Client: The target is a thioesterase domain-containing protein from Oikopleura dioica.

Target sequence: MNRISLVNRKIVRWSSMSTLNDFIRARTSRVASVEALTYQNMTPLKISSEEIVLEYKLNTELDLNPMGNMHGGRMAYILDSVMTALASDFDKTDVNSLNFSVSYLNGISKDLDSFLVTAKIVKGGRAMAFLTADLSSKAGEIYTLSEGTFEKGA

Starting minibinder: SKYIDIDNADFTEEEKKIIRKIYKTLDKMEKDKKIIDDPNASKRKQARAIFMLRINGFILRELIKKLE

Modelled complex:
């Protein structure tokens, strides 16, 4: 619909993938925290009210254990961050994590360029949400499974 | 004003719903931009805002596609 230009000038600015990526890259280099560098490596592939799929690009400086495989704590951090985003409806509602579990099924090798992060709402309500998430290959091999329970704020 | 008067514009009800979601997404992105550029905000808060800005940018593009 050619009427989109009438809605808001900021739509043009923020809808440009290159403009957004340039803005984020400049700010990530300035903030330079482990958290910001982690999020810079996430590329959304699918987002709805009940599901998010991201591609995570492995960062060998942040992600590896001494064995050269991805650190379990890093996997847990990524899973928790993505589930929290979905449970909060992308920070529209405050949430608190009540339970979080992780099952490490297959290691993620230092030779892997990227993997998928998928989170889904299994059961949602006014006060609570139950989510699952996983880290997987593009071919569907599951590296890590997770579930979480979130309390929703007022 | 920042936004047009959607109720008086020549849009269908389905289009109006999508435009309202676009407005909410833009407002969130502008809030996150302010956090990222705030020298008094913690690095943790700024990093989270960077994450949400990337997510909401994707949501915005998908909403725009529904109007095209």
């Amino acid at each position: 619909m050619n009427r989109i230009s009438l809605v808001n000038r900021k739509i043009v600015r923020w809808s440009s993938m290159s403009t957004l990526n340039d803005f984020i890259r400049a700010r990530t280099s300035r903030v330079a925290s482990v958290e910001a560098l982690t999020y810079q490596n996430m590329t959304p592939l699918k987002i709805s009210s009940e599901e998010i799929v991201l591609e995570y690009k492995l960062n060998t400086e942040l992600d590896l254990n001494p064995m050269g495989n991805m650190h379990g704590g890093r996997m847990a951090y990524i899973l928790d961050s993505v589930m929290t985003a979905l449970a909060s409806d992308f920070d529209k509602t405050d949430v608190n994590s009540l339970n979080f579990s992780v099952s490490y099924l297959n290691g993620i090798s230092k030779d892997l360029d990227s993997f998928l992060v998928t989170a889904k709402i299994v059961k949602g309500g006014r006060a609570m949400a139950f989510l699952t998430a996983d880290l997987s290959s593009k071919a569907g091999e599951i590296y890590t499974l997770s579930e979480g329970t979130f309390e929703k704020g007022a | 004003s920042k936004y047009i008067d959607i109720d008086n514009a020549d849009f269908t009800e389905e289009e109006k719903k999508i435009i309202r979601k676009i407005y909410k997404t833009l407002d969130k992105m502008e809030k996150d931009k302010k956090i990222i550029d705030d020298p008094n905000a913690s690095k943790r808060k700024q990093a989270r805002a960077i994450f949400m800005l990337r997510i909401n940018g994707f949501i915005l593009r998908e909403l725009i596609k529904k109007l095209e």

Consultant: Every structure and change in binding discussed here is a computed prediction rather than a measurement.

Client: The first variant is A47Y+L53F, in the binder's second helix. A47 sits against the target's E35, A36 and Y39, and L53 against its W14, L20 and F23. What happens?

Consultant: Predicted affinity falls sharply, and the binder cannot be placed reliably. Aromatic rings may overcrowd these sites, though either swap could be responsible. The starting design remains the baseline.

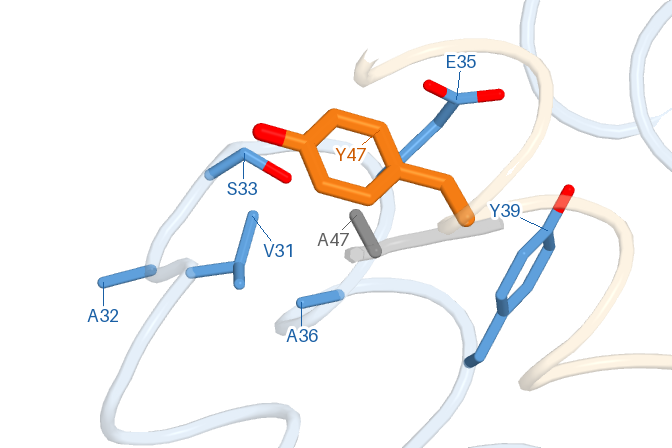
A47Y near target E35, A36 and Y39, with the old side chain gray, the new one orange and target residues blue. Here and below, any dashes link polar atoms that lie close in one sampled model; some don't hold up in repeat predictions, and the text doesn't count them.

Client: What about R48K, also in helix 2? The arginine forms a salt bridge with target D91.

Consultant: It is predicted to be harmless, but brings no gain and is not kept. Lysine makes the same bridge, so either positive side chain seems to serve.

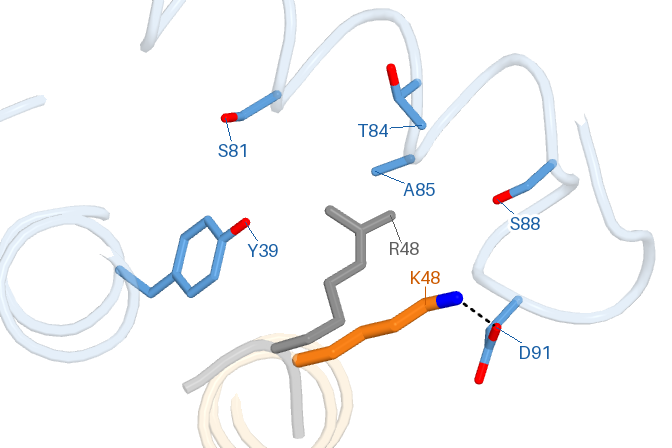
R48K with target Y39, S88 and D91.

Client: K28E reverses a charge in helix 1, where the lysine has no consistent target contact.

Consultant: Predicted affinity holds level, and the baseline stays. Glutamate finds no regular partner either, which probably explains the tolerance. Elsewhere, binder R48 gains packing and a hydrogen bond with target Y39, without evident benefit.

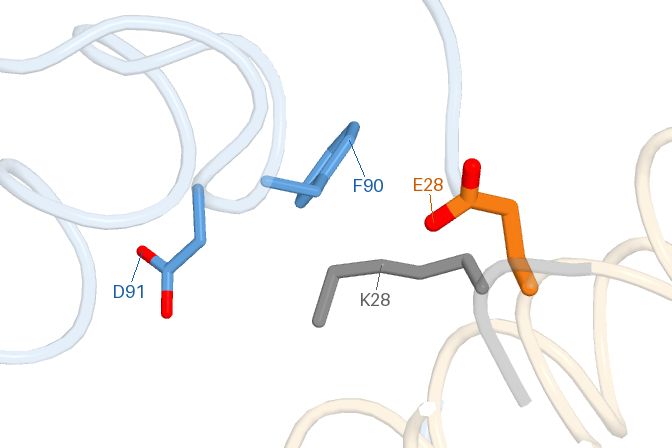
K28E with target F90 and D91.

Client: How does I36Y+R48A fare? I36, in helix 1, rests on target R27, while R48 pairs with target D91.

Consultant: It underperforms in silico. Y36 lies against target R27, R30 and V31, hydrogen bonding to R30 and the R27 backbone, while A48 only grazes target Y39. The D91 bridge disappears, as does the one from binder D37 to target R30. Those losses may outweigh a new bridge from binder K28 to target D89.

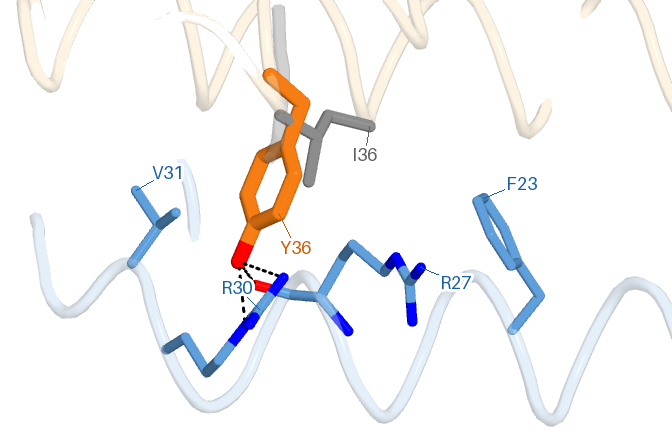
I36Y among target F23, R27, R30 and V31.

Client: And Q46L+F51Y in helix 2? Q46 touches target V31, and F51 nestles among target Y39, M42, L54 and A85.

Consultant: That is a large predicted loss. L46 has no lasting contact, and Y51 keeps Y39 and M42 but loses L54 and A85. A hydroxyl may be costly to bury in this largely nonpolar pocket, although Q46L could contribute too.

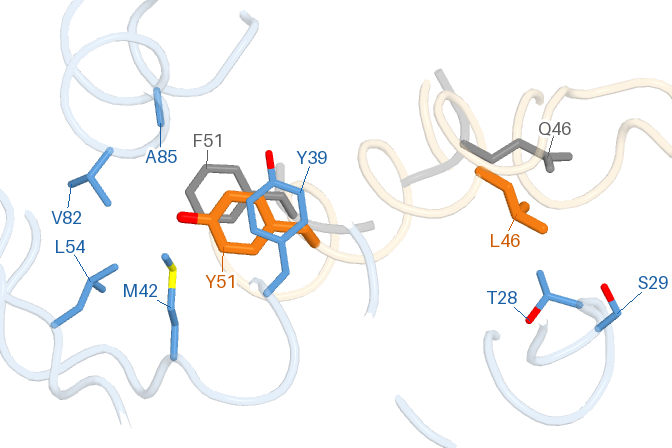
Q46L+F51Y with target T28, Y39, M42, L54 and A85.

Client: F58V shortens a helix 2 side chain that lies along target P44, L45, K46 and I47.

Consultant: The variant performs much like the baseline in silico and is set aside. Valine reaches only I47, while binder K28 gains a bridge to target D89. The ring's broader coverage may be dispensable, or offset by shifts elsewhere.

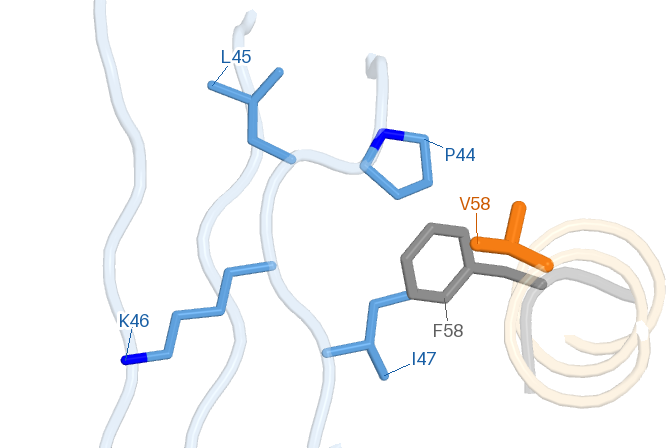
F58V beside target P44, L45, K46 and I47.

Client: What does D37Y do? This helix 1 aspartate forms salt bridges with target R27 and R30.

Consultant: The modelled interface deteriorates severely, leaving no trustworthy bound arrangement. Tyrosine removes the negative charge facing those arginines and adds bulk, so a compact acid probably suits this spot.

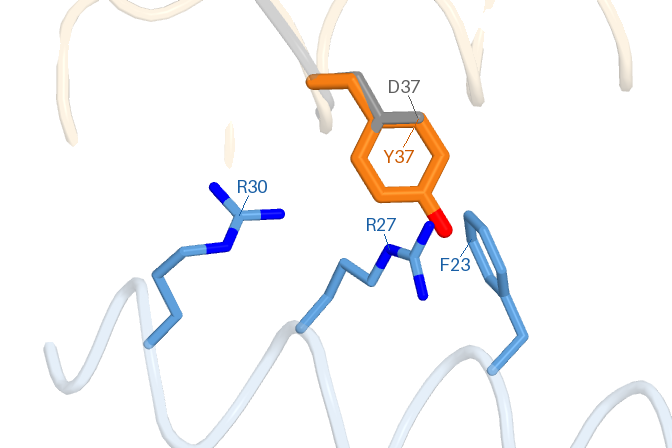
D37Y laid onto the baseline's pose, near target F23, R27 and R30.

Client: L67Y changes the end of helix 2, where leucine touches target I4.

Consultant: Predicted binding is essentially unchanged, so leucine stays. Tyrosine also rests on I4, and its ring and hydroxyl apparently add nothing useful.

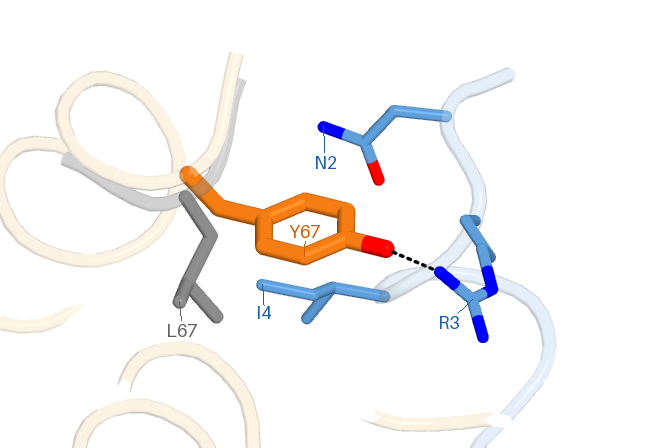
L67Y near target N2, R3 and I4.

Client: What about I36L, at the helix 1 position against target R27?

Consultant: This swap is neutral in silico and is not adopted. Leucine contacts target F23 and R27, and its backbone hydrogen bonds to R30. Other packing comes and goes, suggesting that either aliphatic shape can be accommodated.

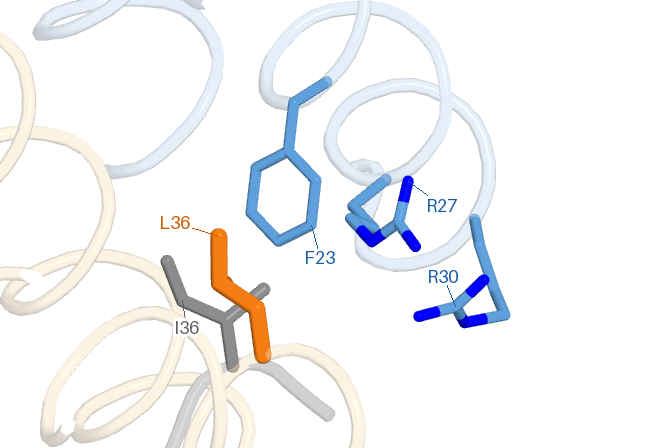
I36L with target F23, R27 and R30.

Client: L26Y replaces a helix 1 leucine that meets target N8, K10, I11 and W14.

Consultant: There is no clear predicted gain or loss, and the baseline stands. Tyrosine retains only I11 and W14, which may be the contacts that matter most here. Binder Y3 and Y23 also reach target I11, while binder I22 loses it.

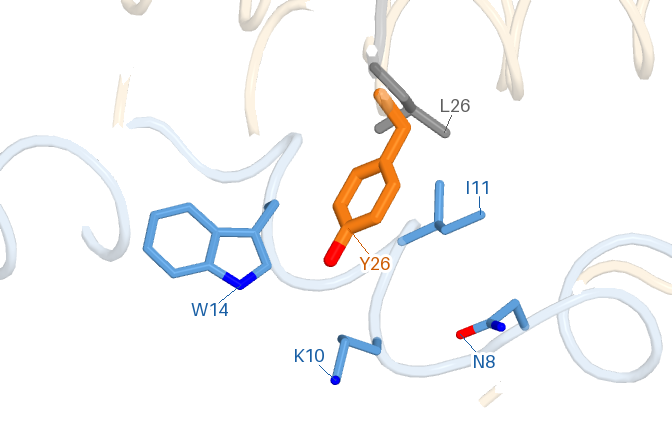
L26Y among target N8, K10, I11 and W14.

Client: Take E30L+F51V. In helix 1, E30 touches target K10, forms a salt bridge with R13 and hydrogen bonds to W14. F51 occupies the pocket by target Y39, M42, L54 and A85.

Consultant: The pair is predicted to be very harmful, and no dependable complex emerges. Leucine cannot make glutamate's polar interactions, and valine may underfill the pocket. Their separate effects are unknown.

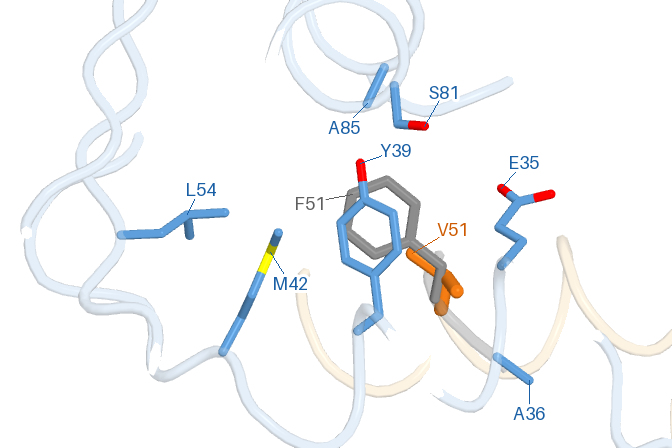
F51V with target Y39, M42, L54 and A85.

Client: How about L67I, at the helix 2 contact with target I4?

Consultant: Predicted affinity rises, and this becomes the baseline. Isoleucine touches I4 just as leucine and tyrosine do, so the contacts alone don't explain the gain.

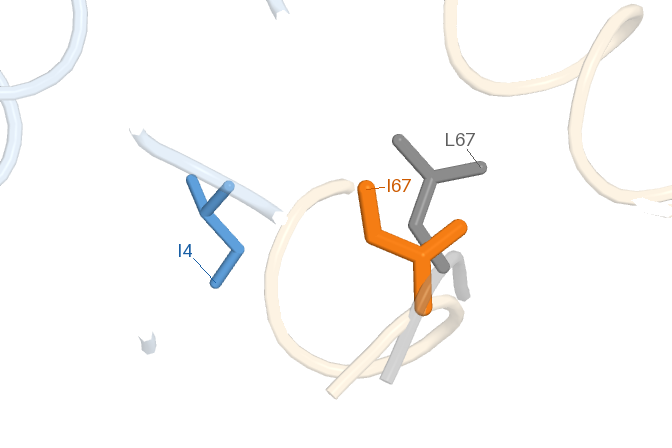
L67I beside target I4.

Client: On that baseline, what does F51L+R61W do in helix 2? F51 now contacts target Y39, M42 and L54, and R61 lies against target S15 and M17.

Consultant: The result is about even in silico, so neither swap is kept. L51 retains only Y39, while W61 spans target S15, S16 and M17. Leucine may be adequate at the pocket, or tryptophan may compensate for lost packing.

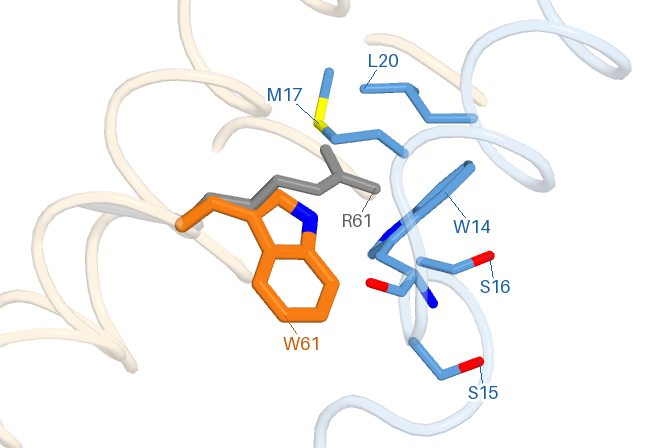
R61W along target S15, S16 and M17.

Client: And I36Y+F51Y? Here I36 touches target F23 and R27, with a backbone hydrogen bond to R30, while F51 sits against target Y39, M42 and L54.

Consultant: It underperforms badly in silico, with no reliable placement to inspect. Each tyrosine also appears in an earlier losing pair, suggesting that a bulky, polar-tipped ring fits poorly at one or both sites, but neither is tested alone.

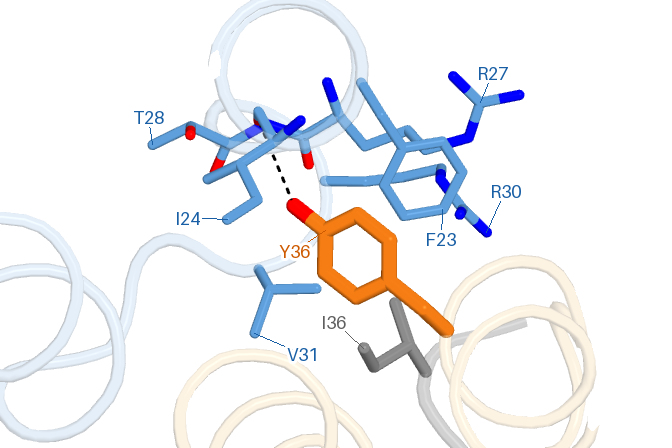
I36Y near target F23, R27, R30 and V31.

Client: K28L+R54F removes a positive charge from each helix. In this baseline K28 touches target K92, and R54 lies against target I24 and P44.

Consultant: Predicted affinity falls. L28 contacts target D91 and K92, and F54 keeps I24 and P44. Binder D32 comes close to the like-charged target D91, and binder A47 loses target Y39. Those shifts may contribute, but neither swap can be singled out.

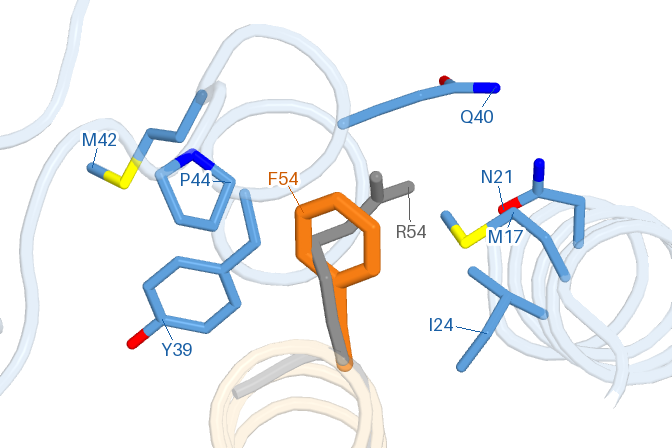
R54F with target I24, M42 and P44.

Client: What about R54K+E68Q? R54 has those same I24 and P44 contacts, and E68, at the binder's tail, touches target M1.

Consultant: This variant outperforms the baseline in silico, and both swaps carry forward. K54 preserves the packing and hydrogen bonds to the backbone of target Y39, Q40 and M42, while Q68 scarcely brushes M1. Lysine's ammonium group plausibly suits that cluster of carbonyls, though E68Q may share the credit.

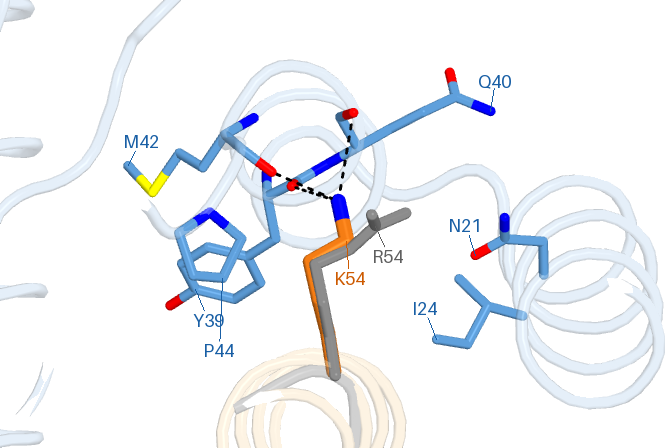
R54K among target I24, Y39, Q40, M42 and P44.

Client: I22Y changes a helix 1 isoleucine resting on target I11. How does it fare?

Consultant: The predicted loss is large, and the binder's position becomes uncertain. Tyrosine may be too bulky or polar here, disturbing either the interface or the binder's own packing. Isoleucine stays.

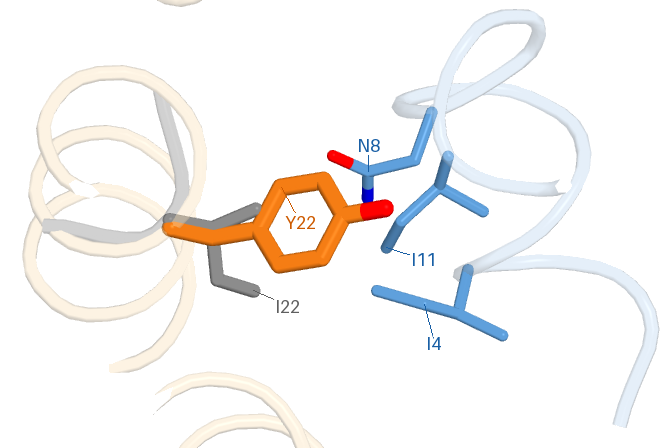
I22Y laid onto the baseline's pose, near target I4, N8 and I11.

Client: Which design comes out best overall?

Consultant: The one carrying R54K+L67I+E68Q, a predicted gain over the start: SKYIDIDNADFTEEEKKIIRKIYKTLDKMEKDKKIIDDPNASKRKQARAIFMLKINGFILRELIKKIQ

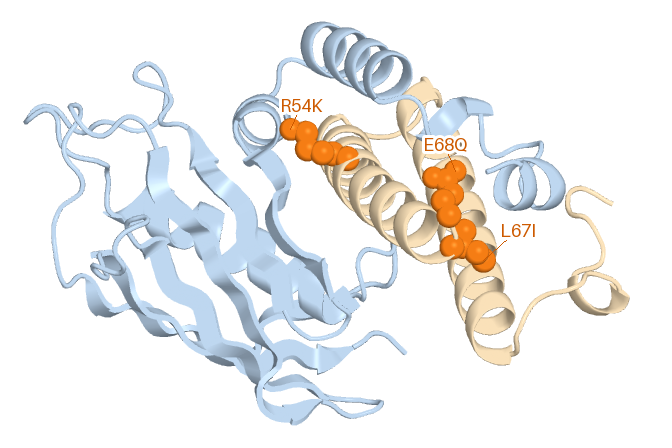
The whole final complex, with the target pale blue, the binder pale orange and the R54K+L67I+E68Q side chains as orange spheres.

Client: So what does this target want from a binder?

Consultant: In helix 1, the predictions favor aspartate at 37, facing target R27 and R30, and isoleucine at 22 against target I11. Tyrosine alone at either position brings a large predicted loss. Position 36 accepts isoleucine or leucine. Binder E30 pairs with target R13 and W14, though its importance is not isolated.

In helix 2, they favor isoleucine at 67 against target I4. With less certainty, because the evidence comes from paired swaps, they favor lysine at 54 reaching the target backbone, together with glutamine at 68 in the tail, and a sizable nonpolar side chain at 51 by target Y39 and M42. The same caution applies to keeping a positive charge at 48, alanine at 47 and leucine at 53.

Binder positions 26, 28 and 58 tolerate the single swaps tried. Overall, the predictions favor preserving charge pairs and making modest changes of shape, and they disfavor adding aromatic bulk or hydroxyls where side chains already appear to fit closely.